A target surface made of a strand and a neighboring helix poses two chemical problems at once. The strand's backbone needs precisely aligned hydrogen-bond partners, while the leucine, methionine and tyrosine side chains around it need nonpolar cover of the right shape. Here that surface belonged to adenosylcobinamide kinase from Aerococcus, and the binder was a nanobody.

The target sequence, possibly one domain of the protein, was: MGKIILISGAAKSGKTQLAEEMALASSAKRLCYIATQANQHTDQEMQRRILAHQAKRSERFDTVERFKDLPGWIASQSYDGYLLDCVTLWLTNLFFAYLEKQGTAAEAFDQKIANLKAEEIRAISDYFQQEVADLLLAAQETSASLWLVTNETGWGVTPPSQLGRLFVDFYGQVNQQLAAASDEVYLAIMGLKNR

The starting nanobody was: DVQLVESGGGLVQPGGSLRLSCAASGFTVSSYEMSWFRQAPGKEREFIGAILPGGSFIYYAVSEKGRFTISRDNSKNTLYLQMNSLRPEDTAVYYCAAAEKPPYTGSAGDWDYWGQGTLVTVSS

The two are predicted to dock like this:
């Protein structure tokens, strides 16, 4: 009964608001909004953004902040639907957690990223593709709908060129994986009246 | 009563452009969610995109690759579909649809009102 819906768009395209409205208009009774930021790294502006989203949703969604082990967590829950905001940040946070687990200090991330070998990049890509596959399976096995919010315009292309190249190709592969598995795929655009 | 009348269809060469219109009567276009669908011969109706009440947000089926643009002119009570870079597979009857309670979906069954359709043929 659950569906997988992918909503993409540029920053400030209204994609999260659209995903929220889609979820609220659906037959799902219990909804969960998943904020994928790591709270220990949250600055004041990011916290304001989280609180603004919570205020808009206060009566229809539970809110959780989580990026680790999302497939396992979803498999243990009983929500009728989940809104994942967003895939890009989820995988970015998983990537940095992976580096930390391998012993790389946060201040050394740039150096480590610059020196990643091809086999390490392939292993990271395989890990993220498996995490995406497991997420989709968890939603399917619990009969929950899943609204996935992602960037359409090339995931983190403002970072240094090495990081940008890595994430453009990698997130492109994940984007294709998600689009192929989704029941509905939409592109959100804001401010198009009078254009 | 609510009526939707599409116009602007016709024969166009590949790579060309067309602008479809959907004239609404019986309601104010800014009060309803409105959408465009199309139906190719032998296929089910296919969602193109929708515009929310108030016009602030628009969403599209991703298959259009940004070739199609929905807009609205409230002073003329009319919805538009601008179609660019047309291809033979865009040949279809194009329908506009409306719903007073926004359905927030590309599923054709959730829309209340439909126009009669306008035929677009893309052929060399």
């Amino acid at each position: 009964m659950g569906k997988i819906i992918l909503i993409s768009g540029a920053a400030k395209s209204g994609k999260t608001q659209l995903a929220e409205e889609m979820a609220l208009a659906s037959s799902a009774k219990r909804l969960c909004y998943i904020a994928t930021q790591a709270n220990q790294h949250t600055d004041q502006e990011m916290q304001r953004r989280i609180l603004a989203h919570q205020a808009k949703r206060s009566e229809r969604f539970d809110t959780v902040e989580r990026f680790k082990d999302l497939p396992g967590w979803i498999a243990s829950q009983s929500y009728d639907g989940y809104l994942l905001d967003c895939v890009t940040l989820w995988l970015t946070n998983l990537f940095f957690a992976y580096l930390e687990k391998q012993g790389t200090a946060a201040e050394a991330f740039d150096q480590k990223i610059a020196n990643l070998k091809a086999e390490e990049i392939r292993a990271i890509s395989d890990y993220f593709q498996q995490e995406v596959a497991d997420l989709l399976l968890a939603a399917q096995e619990t009969s929950a709908s899943l609204w996935l919010v992602t960037n359409e315009t090339g995931w983190g292309v403002t970072p240094p060129s090495q990081l940008g190249r890595l994430f453009v190709d990698f997130y492109g592969q994940v984007n294709q994986q998600l689009a192929a598995a989704s029941d509905e795929v939409y592109l959100a655009i804001m401010g198009l009246k009078n254009r | 009563d609510v009526q939707l009348v599409e116009s602007g269809g016709g024969l166009v060469q590949p790579g060309g452009s067309l602008r479809l219109s959907c004239a609404a009567s019986g309601f104010t276009v800014s009060s309803y969610e409105m959408s465009w669908f199309r139906q190719a011969p032998g296929k089910e109706r296919e969602f193109i995109g929708a515009i929310l009440p108030g016009g602030s947000f628009i969403y599209y089926a991703v298959s259009e690759k940004g070739r199609f643009t929905i807009s609205r002119d409230n002073s003329k009570n009319t919805l538009y579909l601008q179609m660019n870079s047309l291809r033979p597979e865009d040949t279809a009857v194009y329908y506009c649809a409306a719903a007073e309670k926004p359905p927030y979906t590309g599923s054709a069954g959730d829309w209340d009102y439909w126009g009669q359709g306008t035929l677009v043929t893309v052929s060399s």

All structures and binding outcomes described here were computed, not measured. Residues are numbered sequentially along each chain, without an antibody numbering scheme.

In the starting model, the binder's CDR2 and adjoining framework ran along the target strand, with S56, I58 and Y60 making backbone hydrogen bonds to target G191, I189 and L187, respectively. Binder F57, Y59 and the CDR3 residue Y104 lay against the helix. Each trial was compared with the reference, meaning the best design so far, which at first was the starting nanobody.

In the first trial, the model suggested that G106S, in CDR3, hindered recognition of the target. The backbone of G106 had made a hydrogen bond to target Y186, whereas the serine variant could not be placed reliably. Glycine fits tight spaces and allows unusual backbone angles, so even a small side chain may have disturbed this part of the loop.

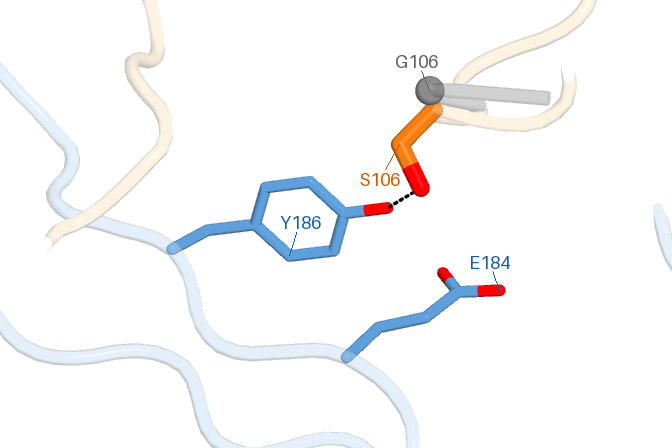
G106S is shown near target E184 and Y186, with the old side chain gray, the new one orange and target residues blue. Each close-up shows one of several predicted models, with close polar atoms joined by dashes; the text follows the consensus of the predictions, so the two can differ.

The second trial combined F57Y in CDR2 with T105S in CDR3, and the predicted effect on binding was strongly unfavorable. F57 had rested against target S13, G14, Q17 and M190, while T105 only grazed target E184 and Y186. No dependable arrangement emerged for the variant. Burying tyrosine's hydroxyl without a partner could have been costly, but the two substitutions were not separated.

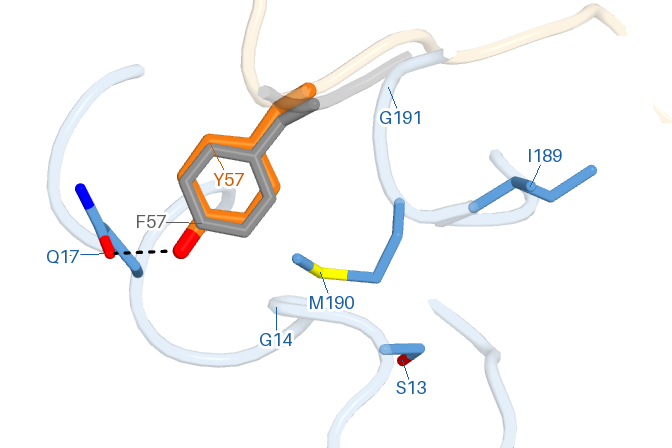
F57Y is shown among target S13, G14, Q17 and M190.

The S56I variant, altered in CDR2, was expected to bind less avidly than the reference. S56 had paired its backbone with that of target G191, and with isoleucine the complex became uncertain. A bulky, branched side chain may have made that pairing harder to reach. The starting design remained the reference.

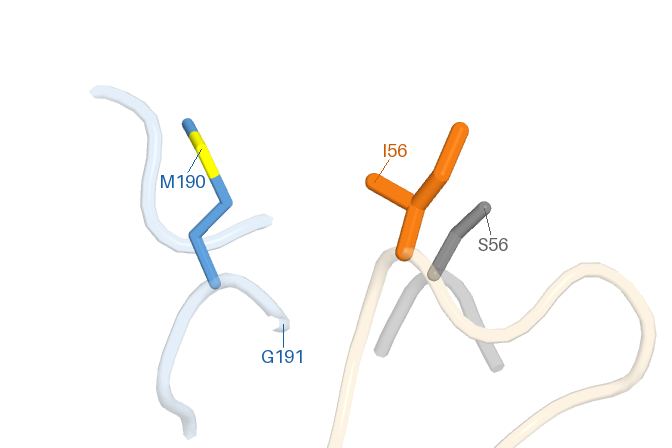
S56I is shown beside target M190 and G191.

The model suggested that S56G and F57L together, both in CDR2, greatly enhanced recognition of the target. G56 kept the backbone hydrogen bond to target G191. L57 retained the contacts with target G14 and M190, but met L18 in place of S13 and Q17. Leucine may have fitted the nonpolar space between helix and strand better than a flat ring, and glycine may have eased the adjoining turn, though neither could be credited alone. Both were carried forward into the new reference.

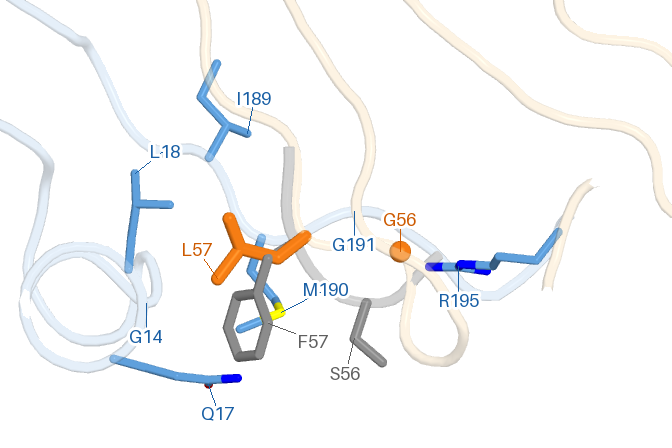
S56G and F57L are shown with target G14, Q17, L18, M190 and G191.

For G55R in CDR2 with Y104F in CDR3, the computed effect on binding was strongly unfavorable. G55 had only brushed target R195, while Y104 lay against target E21, M22 and A25 and, in this reference, formed a hydrogen bond to E21. The variant's position was unresolved. Phenylalanine lacks the hydroxyl for such a bond, and arginine could have brought positive charge close to R195, so either substitution might have contributed.

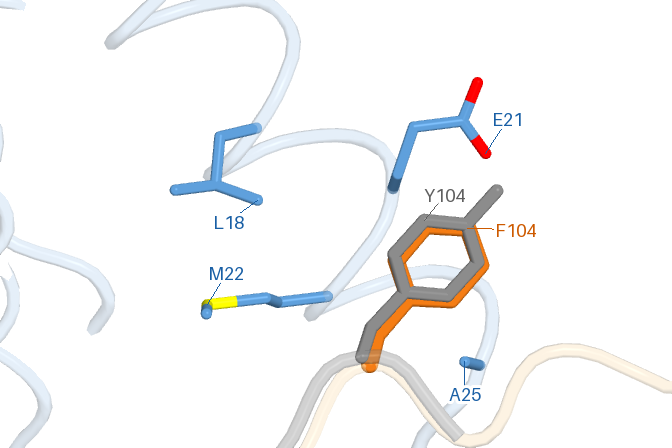
Y104F is shown against target L18, E21, M22 and A25.

The variant carrying Y104A and T105D, both in CDR3, was predicted to bind far less avidly than the reference. Alanine removed the ring that had covered the target helix, and aspartate put a negative charge where T105 had lightly touched target E184 and Y186. Lost packing and repulsion from E184 were both plausible, but there was no trustworthy structure to distinguish them.

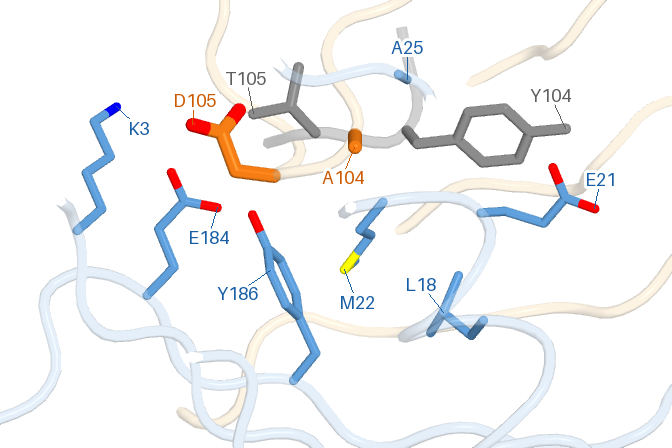
Y104A and T105D are laid onto the earlier design's pose, near target E21, M22, A25, E184 and Y186.

According to the model, the CDR2 pair L57Y and Y59L severely hindered recognition. L57 had contacted target G14, L18 and M190, while Y59 bridged L18 and M22 on the target helix and Y186 on the strand. The swap preserved the binder's composition yet left no convincing complex, suggesting that the placement of each side-chain shape mattered.

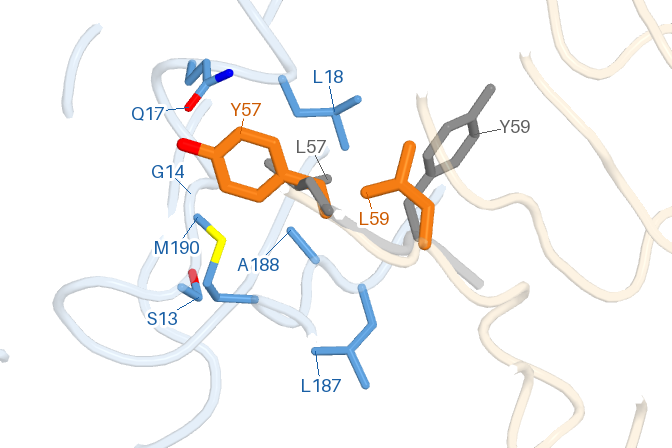
L57Y and Y59L are laid onto the earlier design's pose, near target G14, Q17, L18 and M190.

The predicted effect of L57Y in CDR2 with G106L in CDR3 was strongly unfavorable. With the variant's placement in doubt, neither the former packing of L57 nor the backbone bond from G106 to target Y186 could be confirmed. Both substitutions added bulk. Crowding at position 106 would agree with the earlier serine result, although the tyrosine may also have contributed.

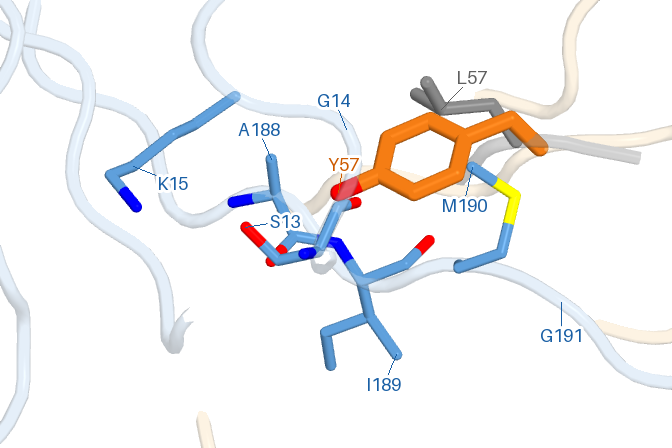
L57Y is laid onto the earlier design's pose, beside target S13, G14, K15 and M190.

The Y104K variant, changed only in CDR3, was expected to bind much less avidly than the reference. Lysine might in principle have replaced the hydrogen bond to target E21 with a salt bridge, but the model settled on no clear binding mode. A flexible, charged chain was probably a poor replacement for a broad ring over target M22 and A25.

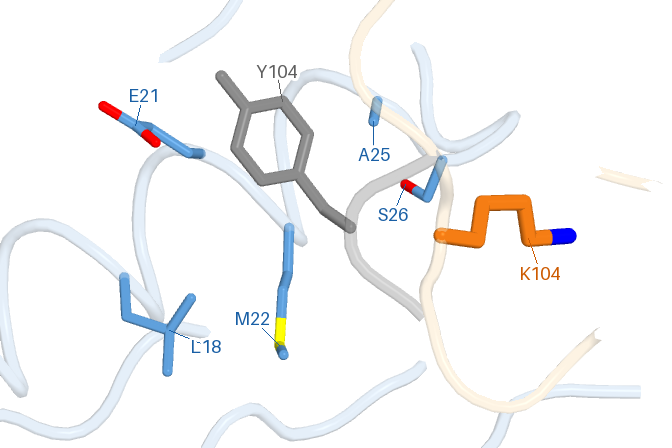
Y104K is shown facing target L18, E21, M22 and A25.

The model suggested that Y59L alone, in CDR2, greatly hindered recognition. Tyrosine had spanned target L18, M22 and Y186, and the leucine variant yielded no reliable structure. Being nonpolar was apparently insufficient without the ring's reach or its hydroxyl. This substitution could therefore have accounted for the earlier loss with L57Y and Y59L, leaving the role of L57Y open.

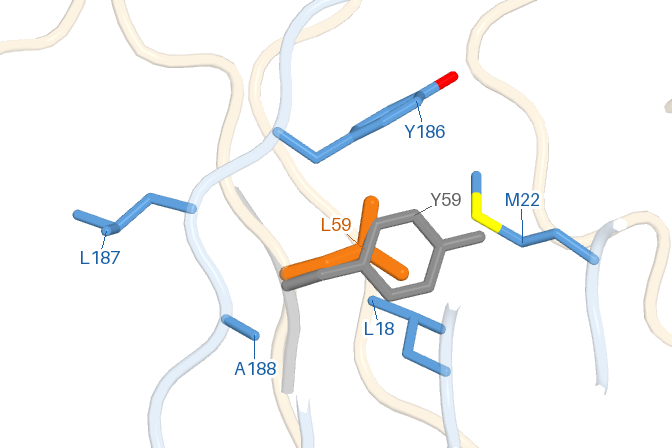
Y59L is shown with target L18, M22 and Y186.

For I58Q, in CDR2, the computed effect on binding was favorable. Glutamine made the same backbone hydrogen bond to target I189 as isoleucine had, so the contacts at this position did not explain the gain. Side chains alternate direction along a strand, which may have let position 58 accept a polar group while its neighbors faced the helix. I58Q joined S56G and F57L in the reference.

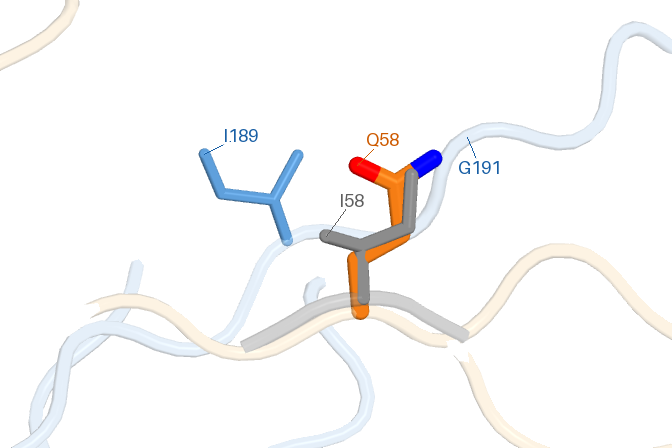
I58Q is shown alongside target I189 and G191.

The G55Y variant, altered in CDR2, was predicted to bind far less avidly than this new reference. G55 had made no consistent contact with the target. Tyrosine reached target M190, but binder L57 lost a contact with target Q17 that it had in the reference. The ring may have shifted the loop, or the turn may have needed glycine's flexibility. A new contact has to be weighed against what it disturbs.

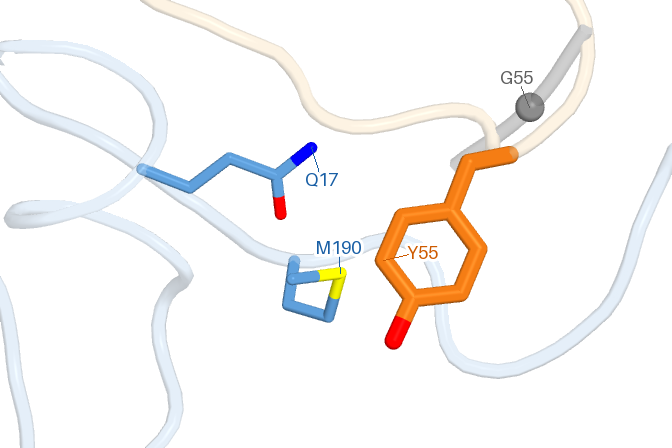
G55Y is shown with target Q17 and M190.

The model indicated that Y59H, in CDR2, sharply hindered recognition. Where tyrosine had joined target L18, M22 and Y186, histidine gave no well-defined complex. Histidine is aromatic but smaller and more polar. Taken with the leucine result, this suggested that the patch favored a large, mostly nonpolar ring.

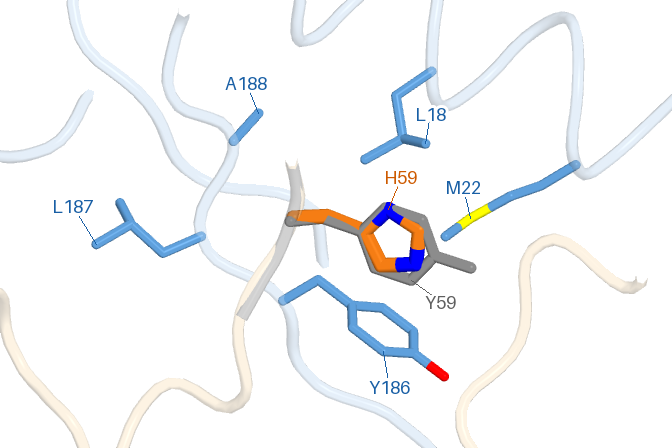
Y59H is shown near target L18, M22 and Y186.

The predicted effect of L57Q, in CDR2, was unfavorable. Leucine's packing against target G14, Q17, L18 and M190 gave way to hydrogen bonds from glutamine to the backbone of target S13 and G14. Binder Y104 gained contact with target L18, but binder G56 lost its backbone bond to target G191. The new polar bonds apparently did not repay the loss of nonpolar cover and backbone pairing.

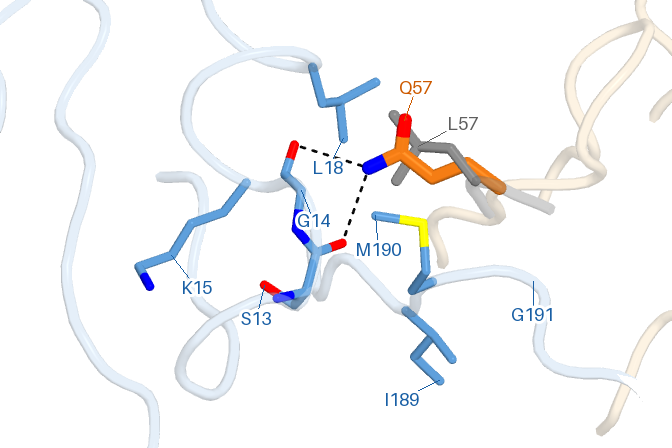
L57Q is shown among target S13, G14, L18, M190 and G191.

The variant with L57F in CDR2 and Y104H in CDR3 was expected to bind much less avidly than the reference. It altered both the leucine lying between target G14, Q17, L18 and M190 and the tyrosine covering target E21, M22 and A25, and it could not be positioned with confidence. Phenylalanine may have fitted less well, or histidine may have covered too little of the helix, but the trial isolated neither.

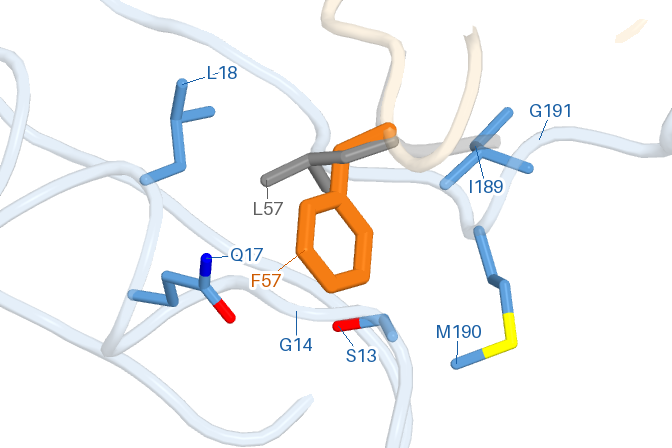
L57F is shown beside target G14, Q17, L18 and M190.

The best design overall carried S56G, F57L and I58Q. It was predicted to bind far better than the starting nanobody, with moderate confidence in its modelled interface.

Its sequence was: DVQLVESGGGLVQPGGSLRLSCAASGFTVSSYEMSWFRQAPGKEREFIGAILPGGGLQYYAVSEKGRFTISRDNSKNTLYLQMNSLRPEDTAVYYCAAAEKPPYTGSAGDWDYWGQGTLVTVSS

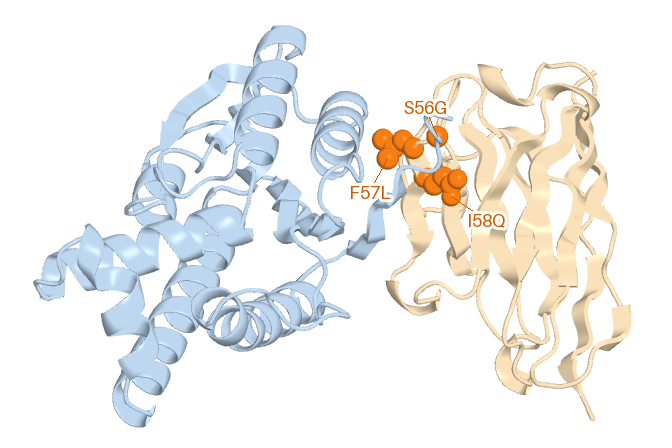
The whole final complex is shown with the target pale blue, the binder pale orange and the side chains that differ from the start as orange spheres.

Against this target, the predictions favored a binder that paired its backbone at positions 56, 58 and 60 with target G191, I189 and L187 while covering the adjacent helix. The preferred side chains were leucine at 57, together with glycine at 56, glutamine at 58, and tyrosines at 59 and 104. Binder framework residues F47 and V62 added packing around target Y186, though neither was varied.

The predictions also favored keeping glycine at binder positions 55 and 106. They argued against branched bulk at 56, against exchanging the packing at 57 for polar bonds, and against smaller or charged replacements for the tyrosines at 59 and 104.